# Shaping a helical minibinder against RuvC

A tyrosine with a methionine beside it marks one helix of RuvC, the crossover junction endodeoxyribonuclease of a Paracoccaceae bacterium. This helix, a nearby loop and a short stretch of strand offer a mixed greasy and polar site to our three-helix, 85-residue minibinder. Every structure and every change in binding described here comes from a computational model, and none is measured.

Target sequence: MKIIGIDPGLTKTGWGIIEARGQNYTYIDCGVIAPRETDISKKLLTIFTKLTDVIEDFKPETAAVEKTFINKDAANSLKLGYAGAMALLAPSKAGLEVSQYAPNTIKNAVVGLGHATKDQVEYMIRAQLKGFQNKGHDSTDALAIALTHSLLSPQINIQISCN

Starting binder: NDDSPGTIAALQAQAAAVINKIAAVMRAQGMEMSETYRQNNINLAAKMTTSKELRERVRFLRVVLKGKRKELIEWRRRRRALGLQ

Structure prediction before any mutation:
């Protein structure tokens, strides 16, 4: 099963594509969307459009998105929520089932520690994904979201059982 | 770099032993290690074909174990501060 993981952000949105076959995970590709526009609505259009292009190019079968965390800065939390909405909308428009995972859920699933460091996440991505090519932390975090989905999703586990 | 089958098997056994220690620390907090997590980590070590990969794997699992032991200590301190067992 081909899975897209999305790490939303207005400054940088990470995406990553993996193939899950049984307990074997293969790296397909990853990248970062960094809008150059200053206007927030144009940033959101860029994120949506480029995620749609990635989905059309790779044709993943399901999507996983990291939940945005609400912090003490309500204005910044709202802006992160806008980016998260584009990360949900693009795969939904393509007809994909979309799952959301909290950051600590991702770190626990991948590393075994809810507050794992970025280096610990990267080690596990390198160890788990055959053919992994590191293109920075944002895209590695997106691959971790995709891997979490393959480990925790009932739909993926059901397909593994039928094989 | 000794990649003999005996060395590979010994390093795989060390990885499994550390996974079991992580599970024991989790049980001390009243948690059970998920079978998915256990099986994923066992399968990962079983796929490794060099002693270099497996030594790095054992080192990583020991870092996870250290992190889990630190969480247990902090969890016990928090419970004592709240008057819990």
């Amino acid at each position: 099963m081909k899975i897209i993981g999305i790490d939303p952000g207005l400054t940088k949105t990470g995406w990553g594509i993996i193939e899950a076959r049984g307990q074997n995970y293969t790296y397909i590709d990853c990248g970062v969307i960094a809008p150059r526009e200053t206007d927030i609505s144009k940033k959101l259009l860029t994120i949506f459009t480029k995620l749609t292009d990635v989905i059309e190019d790779f044709k993943p079968e399901t999507a996983a998105v990291e939940k945005t965390f609400i912090n003490k800065d309500a204005a910044n939390s709202l802006k992160l929520g806008y980016a998260g909405a584009m990360a949900l909308l693009a795969p939904s428009k393509a007809g994909l089932e979309v799952s959301q995972y909290a950051p600590n859920t991702i770190k626990n699933a991948v590393v075994g520690l809810g507050h794992a460091t970025k280096d610990q996440v990267e080690y596990m991505i390198r160890a788990q994904l055959k053919g992994f090519q590191n293109k920075g932390h944002d895209s590695t975090d997106a691959l971790a979201i995709a891997l979490t989905h393959s480990l925790l999703s009932p739909q993926i586990n059901i397909q593994i059982s039928c094989n | 770099n000794d990649d003999s089958p005996g060395t590979i098997a010994a390093l795989q056994a060390q990885a499994a032993a550390v996974i079991n220690k992580i599970a024991a620390v989790m049980r001390a907090q009243g948690m059970e290690m998920s079978e998915t997590y256990r099986q994923n980590n066992i399968n990962l070590a079983a796929k490794m074909t060099t002693s270099k990969e497996l030594r790095e794997r054992v080192r990583f699992l020991r870092v996870v174990l250290k992190g889990k032991r630190k969480e247990l200590i902090e969890w016990r301190r928090r419970r004592r501060a709240l008057g819990l067992q």

The binder's second helix reaches from the target's Val111 and Gly112 past Gln128 to Gln23 and Asn24. Its third helix covers the target's Tyr123, Met124 and Leu113. Substitutions are always in the binder, and each candidate is compared with the template, the best design up to that point.

## 1. Positions 37 and 68

The first candidate changes tyrosine 37 to tryptophan and lysine 68 to phenylalanine. Tyr37 hydrogen-bonds to the target's Val111 backbone and rests on Gly112, while Lys68 bonds to the Gly112 backbone and lies along Leu113.

Predicted affinity falls steeply, and the model cannot place the binder reliably. Phenylalanine has no donor to replace the lysine's, which may matter, but the two effects cannot be separated.

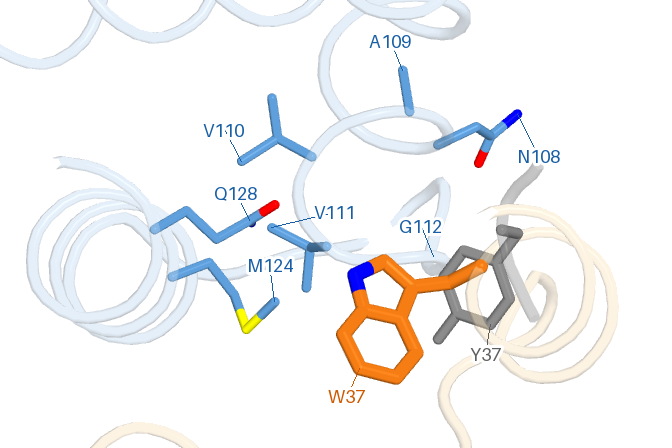
Tyrosine 37 to tryptophan, with the old side chain gray, the new one orange and target residues, including Val111 and Gly112, blue. These views use one predicted model apiece and draw its polar contacts as dashes; the text follows the consensus of the predictions, so the two can differ.

## 2. Position 40

Here we change asparagine 40 to valine, in the second helix, where the asparagine hydrogen-bonds to the target's Gln128.

The result is a large fall in predicted affinity, with no dependable binding mode. Valine cannot pair with the glutamine's amide and is less suited to a helix with its branched side chain, so the lost bond is a likely cause, if not the only one.

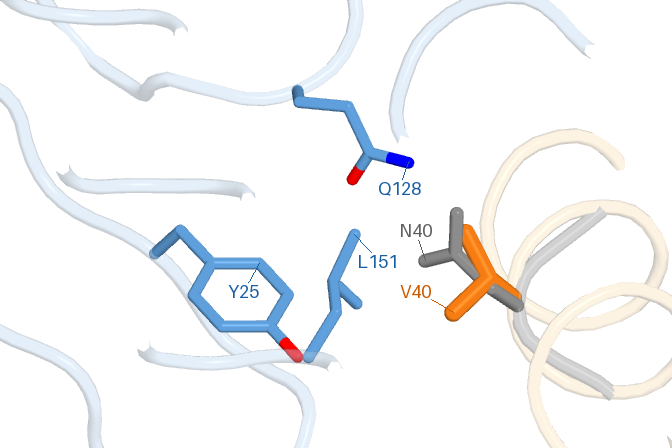
Asparagine 40 to valine near the target's Tyr25, Gln128 and Leu151, with the variant laid onto the earlier pose.

## 3. Positions 39 and 57

This candidate takes glutamine 39 to arginine and arginine 57 to phenylalanine. Gln39 only grazes the target's Gln23, and Arg57, in the third helix, skims Tyr123 and Met124.

Predicted affinity rises sharply, and both substitutions enter the template. Arg39 leans on Gln23, while Phe57 settles against Tyr123 and Met124 and hydrogen-bonds to Tyr123 through its backbone. The binder's Tyr37 and Val64 also close in on the target's Val111 and Gly112, respectively. A nonpolar ring plausibly suits the tyrosine and methionine better than a charge, though the credit belongs to the pair.

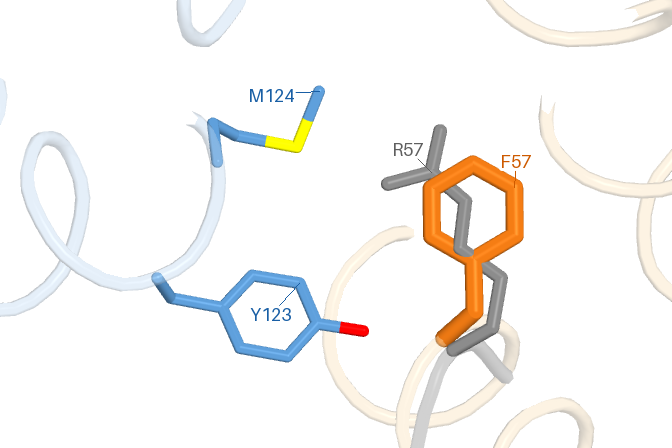
Arginine 57 to phenylalanine beside the target's Tyr123 and Met124.

## 4. Positions 47 and 67

Next come lysine 47 to phenylalanine and glycine 67 to proline. Lys47 hydrogen-bonds to the target's Asn24 and the Gln23 backbone, and Gly67 brushes Leu113.

Predicted affinity falls a long way, and the placement becomes uncertain. Proline could kink the third helix, or the ring could sit badly among polar groups. Both substitutions are discarded.

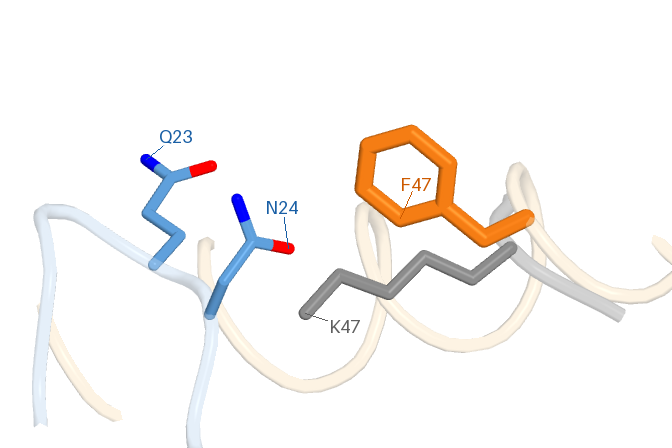
Lysine 47 to phenylalanine near the target's Gln23 and Asn24, with the variant laid onto the earlier pose.

## 5. Positions 37 and 57

We now combine tyrosine 37 to alanine with phenylalanine 57 to leucine. The first ring covers the target's Val111 and Gly112, and the second covers Tyr123 and Met124.

A steep fall in predicted affinity follows. Ala37 hardly reaches the target and loses the Val111 hydrogen bond, while Leu57 keeps only the backbone bond to Tyr123. Other contacts shift too, with the binder's Val64 and Lys68 letting go of the target's Gly112. Stripping the ring from position 37 may loosen the hold on this loop, but that substitution is not isolated.

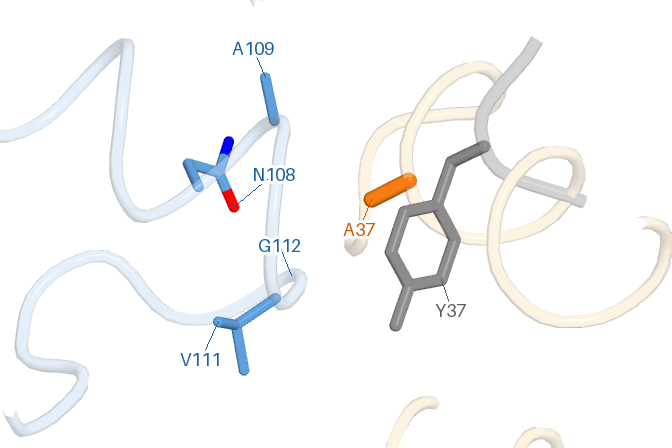
Tyrosine 37 to alanine beside the target's Asn108, Ala109, Val111 and Gly112.

## 6. Positions 44 and 57

Leucine 44 to arginine is paired with phenylalanine 57 to leucine. Leu44 nestles against the target's Met124, Ala127 and Gln128, on the helix where Phe57 meets Tyr123 and Met124.

Again predicted affinity falls heavily, and no convincing complex emerges. Burying a long, charged side chain against methionine and alanine is probably costly, although the leucine at 57 may contribute.

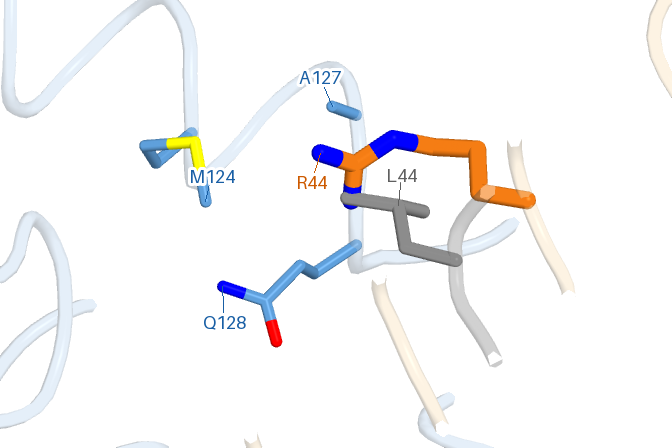
Leucine 44 to arginine near the target's Met124, Ala127 and Gln128.

## 7. Positions 9 and 59

The substitutions are alanine 9 to arginine, in the first helix, and arginine 59 to lysine, in the third. Neither original residue makes lasting contact with RuvC.

Predicted affinity holds level, and the template stays. The new side chains also remain clear of the target, which presumably explains the indifference.

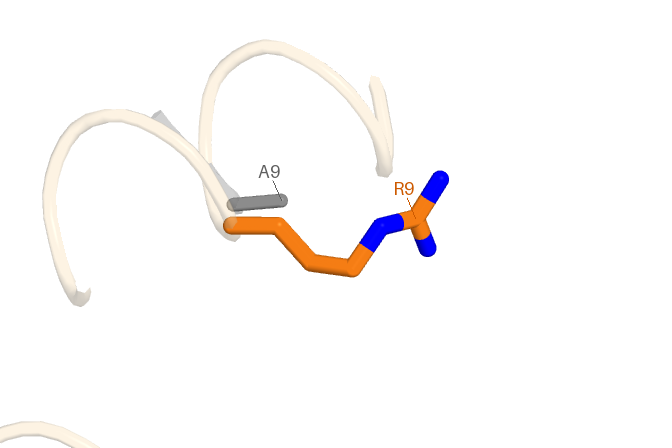
Alanine 9 to arginine, with no target residue close enough to draw.

## 8. Position 20

This candidate changes asparagine 20 to aspartate, at a first-helix position away from the interface.

There is no real movement in predicted affinity. Asp20 finds no partner on the target either, so its charge seems to go unnoticed.

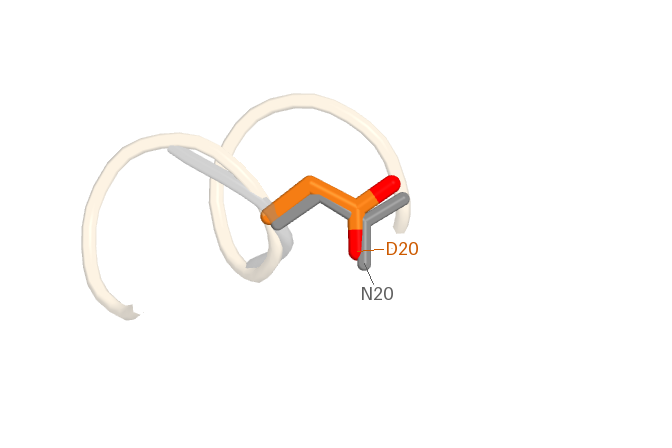
Asparagine 20 to aspartate, with no target residue within drawing range.

## 9. Positions 44 and 60

Here leucine 44 to methionine accompanies phenylalanine 60 to leucine. Leu44 touches the target's Met124, Ala127 and Gln128, while Phe60 spans Val111, Gln120, Tyr123 and Met124.

Predicted affinity falls markedly. Met44 keeps the leucine's partners, but Leu60 no longer reaches Val111. The binder's Val64 picks up that contact and its Glu56 meets the target's Tyr123, evidently without compensating. I suspect a broad ring is needed to bridge this hollow, though methionine's flexibility may also carry a cost.

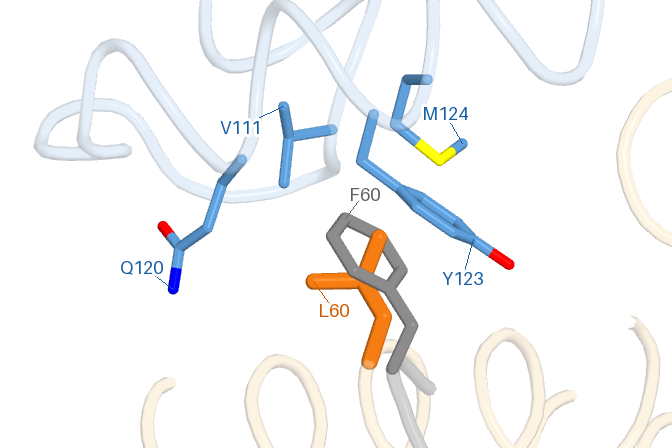
Phenylalanine 60 to leucine among the target's Val111, Gln120, Tyr123 and Met124.

## 10. Position 33

We change methionine 33 to histidine, in the loop joining the first two helices. The methionine has no persistent target contact.

Predicted affinity rises, and this candidate becomes the template. His33 lies against the target's Leu152. The binder's Met26, Met31 and Val64 gain contacts with the target's Gly112, Asn108 and Val111, respectively, while Lys68 gives up its bond to Gly112. The compact ring may help seat the loop and so widen the interface.

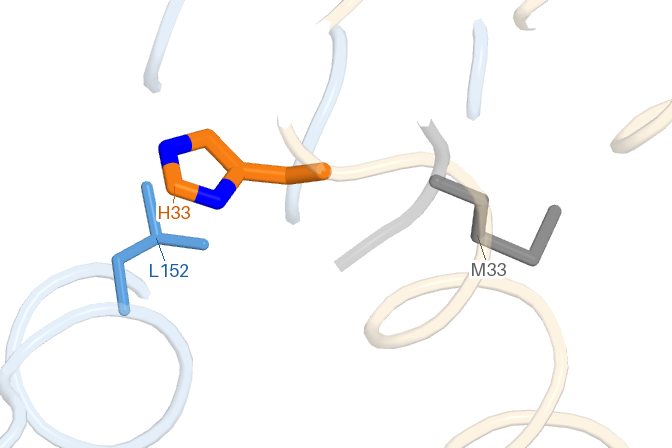
Methionine 33 to histidine beside the target's Leu152, with the old binder laid onto the new pose.

## 11. Positions 53 and 57

This candidate carries glutamate 53 to arginine and phenylalanine 57 to tyrosine. Glu53 grazes the target's Tyr123, and Phe57 sits firmly against Tyr123 and Met124.

Predicted affinity is essentially unchanged, so neither is kept. Arg53 brushes the target's Ala127, while Tyr57 touches its neighbors only lightly and lacks the backbone bond. The contacts do not explain why this loosening costs so little.

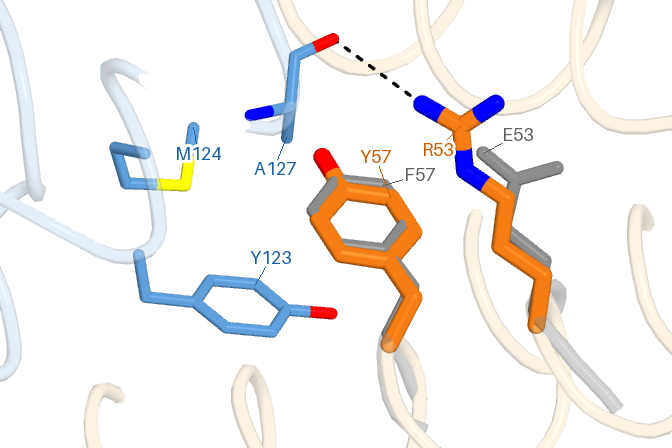
Phenylalanine 57 to tyrosine and glutamate 53 to arginine near the target's Tyr123, Met124 and Ala127.

## 12. Position 65

Next is leucine 65 to valine, at a third-helix position that does not engage RuvC.

The modelled affinity stays where it was. Val65 is likewise out of contact, and the binder apparently accommodates the smaller side chain.

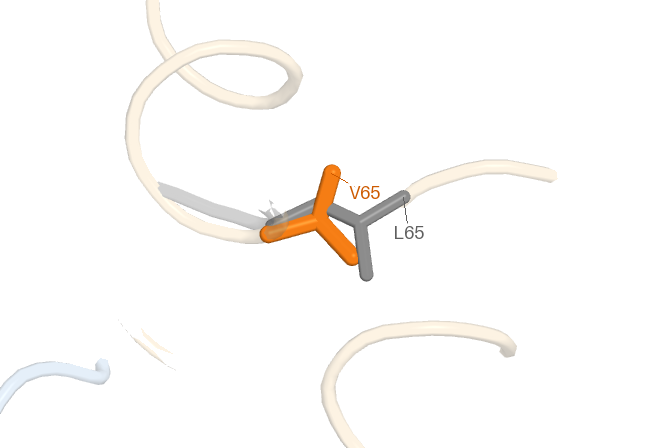
Leucine 65 to valine, with no target residue near enough to show.

## 13. Position 47

We take lysine 47 to asparagine, shortening the side chain that bonds to the target's Asn24 and Gln23 backbone.

Predicted affinity scarcely moves, and the template keeps its lysine. Asn47 makes neither bond and only skims Asn24, so these bonds seem dispensable here. Their loss alone is therefore a weak explanation for candidate 4.

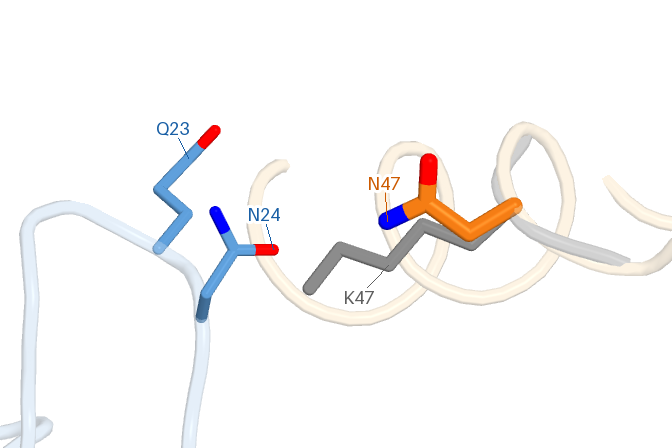
Lysine 47 to asparagine beside the target's Gln23 and Asn24.

## 14. Positions 37 and 56

Tyrosine 37 to tryptophan returns, now with glutamate 56 to glutamine. Tyr37 holds the target's Val111 and Gly112, while Glu56 lightly touches Tyr123.

The pair leaves predicted affinity about the same and is not adopted. Trp37 reproduces the tyrosine's packing and its bond to the Val111 backbone, and Gln56 rests on Tyr123. An aromatic donor of either kind seems to fit. That casts suspicion on the phenylalanine at 68 in candidate 1, although the template has changed since.

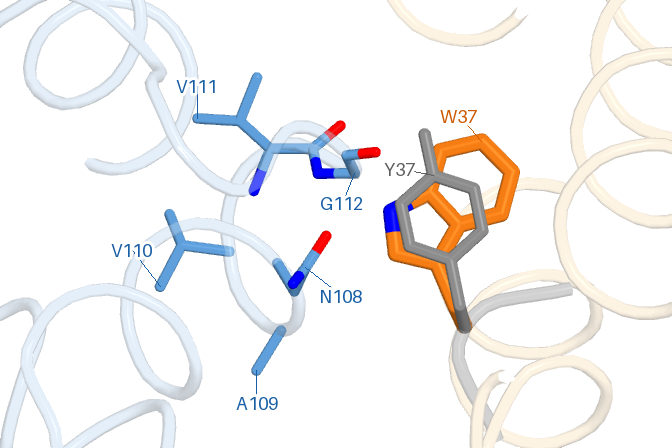
Tyrosine 37 to tryptophan beside the target's Asn108 to Gly112.

## 15. Position 57

This time we change phenylalanine 57 to isoleucine alone, removing the ring that covers the target's Tyr123 and Met124.

No appreciable change in predicted affinity results, and Phe57 stays. Ile57 retains the packing and backbone bond with Tyr123 but loses Met124. On this template, the position evidently does not need an aromatic ring.

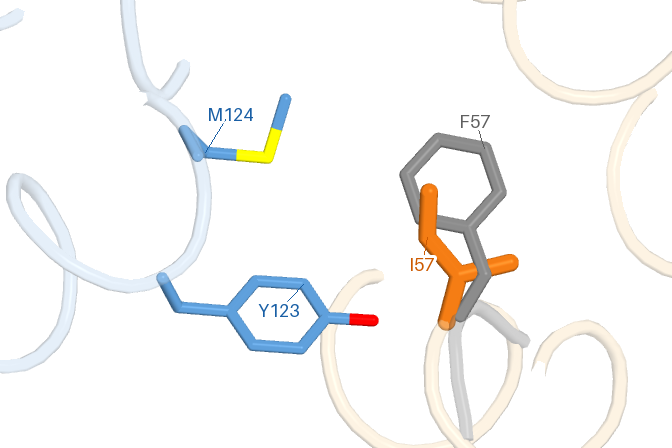
Phenylalanine 57 to isoleucine beside the target's Tyr123 and Met124.

## 16. Positions 56 and 57

Glutamate 56 to glutamine is joined by phenylalanine 57 to leucine. Glu56 skims the target's Tyr123, and Phe57 lies against Tyr123 and Met124.

Predicted affinity remains steady, as does the template. Gln56 still only grazes Tyr123, and Leu57 keeps just the backbone bond. This tolerance points toward Ala37 and Arg44 as the main problems in candidates 5 and 6, though those use an earlier template.

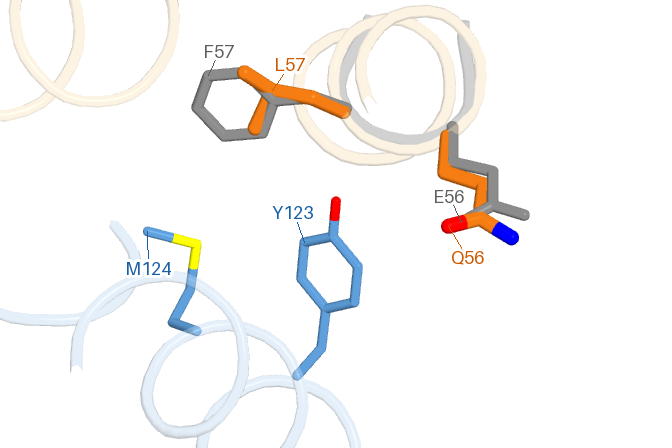
Phenylalanine 57 to leucine and glutamate 56 to glutamine near the target's Tyr123 and Met124.

## 17. Position 31

Here we change methionine 31 to glutamine, in the binder loop, where the methionine leans on the target's Asn108.

Predicted affinity neither rises nor falls appreciably, and Met31 is retained. Gln31 makes only glancing contact with Asn108, suggesting that this peripheral packing contributes little.

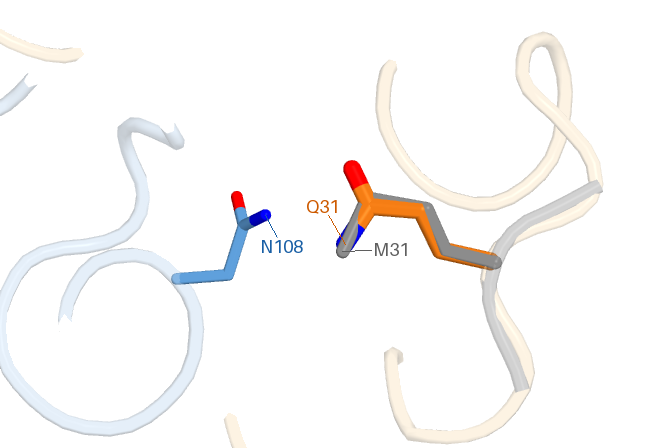
Methionine 31 to glutamine beside the target's Asn108.

## What the site asks of a binder

The best design is candidate 10, which carries glutamine 39 to arginine, arginine 57 to phenylalanine and methionine 33 to histidine. Its predicted affinity is far above that of the start, and its interface is confidently modelled.

Final binder: NDDSPGTIAALQAQAAAVINKIAAVMRAQGMEHSETYRRNNINLAAKMTTSKELREFVRFLRVVLKGKRKELIEWRRRRRALGLQ

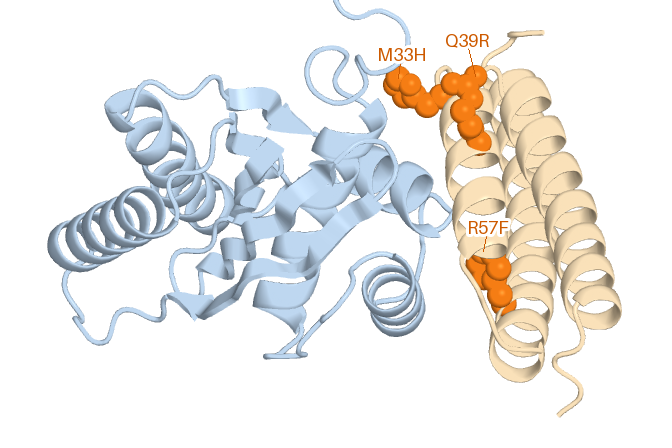
The final complex, with the target pale blue, the binder pale orange and side chains that differ from the start as orange spheres.

The predictions favor a nonpolar center: binder Phe60 bridging the target's Val111, Tyr123 and Met124, with Leu44 against Ala127 and Gln128. Binder position 57 accepts several large, uncharged side chains beside the target's Tyr123. Around this center, they favor an aromatic donor at binder position 37 for the target's Val111 backbone, Asn40 to pair with the target's Gln128, and His33 against the target's Leu152. The binder's Val64, Lys68 and Glu71 cover the target loop around Leu113, while binder positions 31 and 47 tolerate polar replacements.

The clearest thing to avoid is valine in place of the binder's Asn40. On the weaker evidence of paired substitutions, the predictions also discourage shrinking the rings at 37 or 60, putting arginine at 44, methionine at 44 alongside leucine at 60, phenylalanine at 47 or 68, and proline at 67 in the third helix.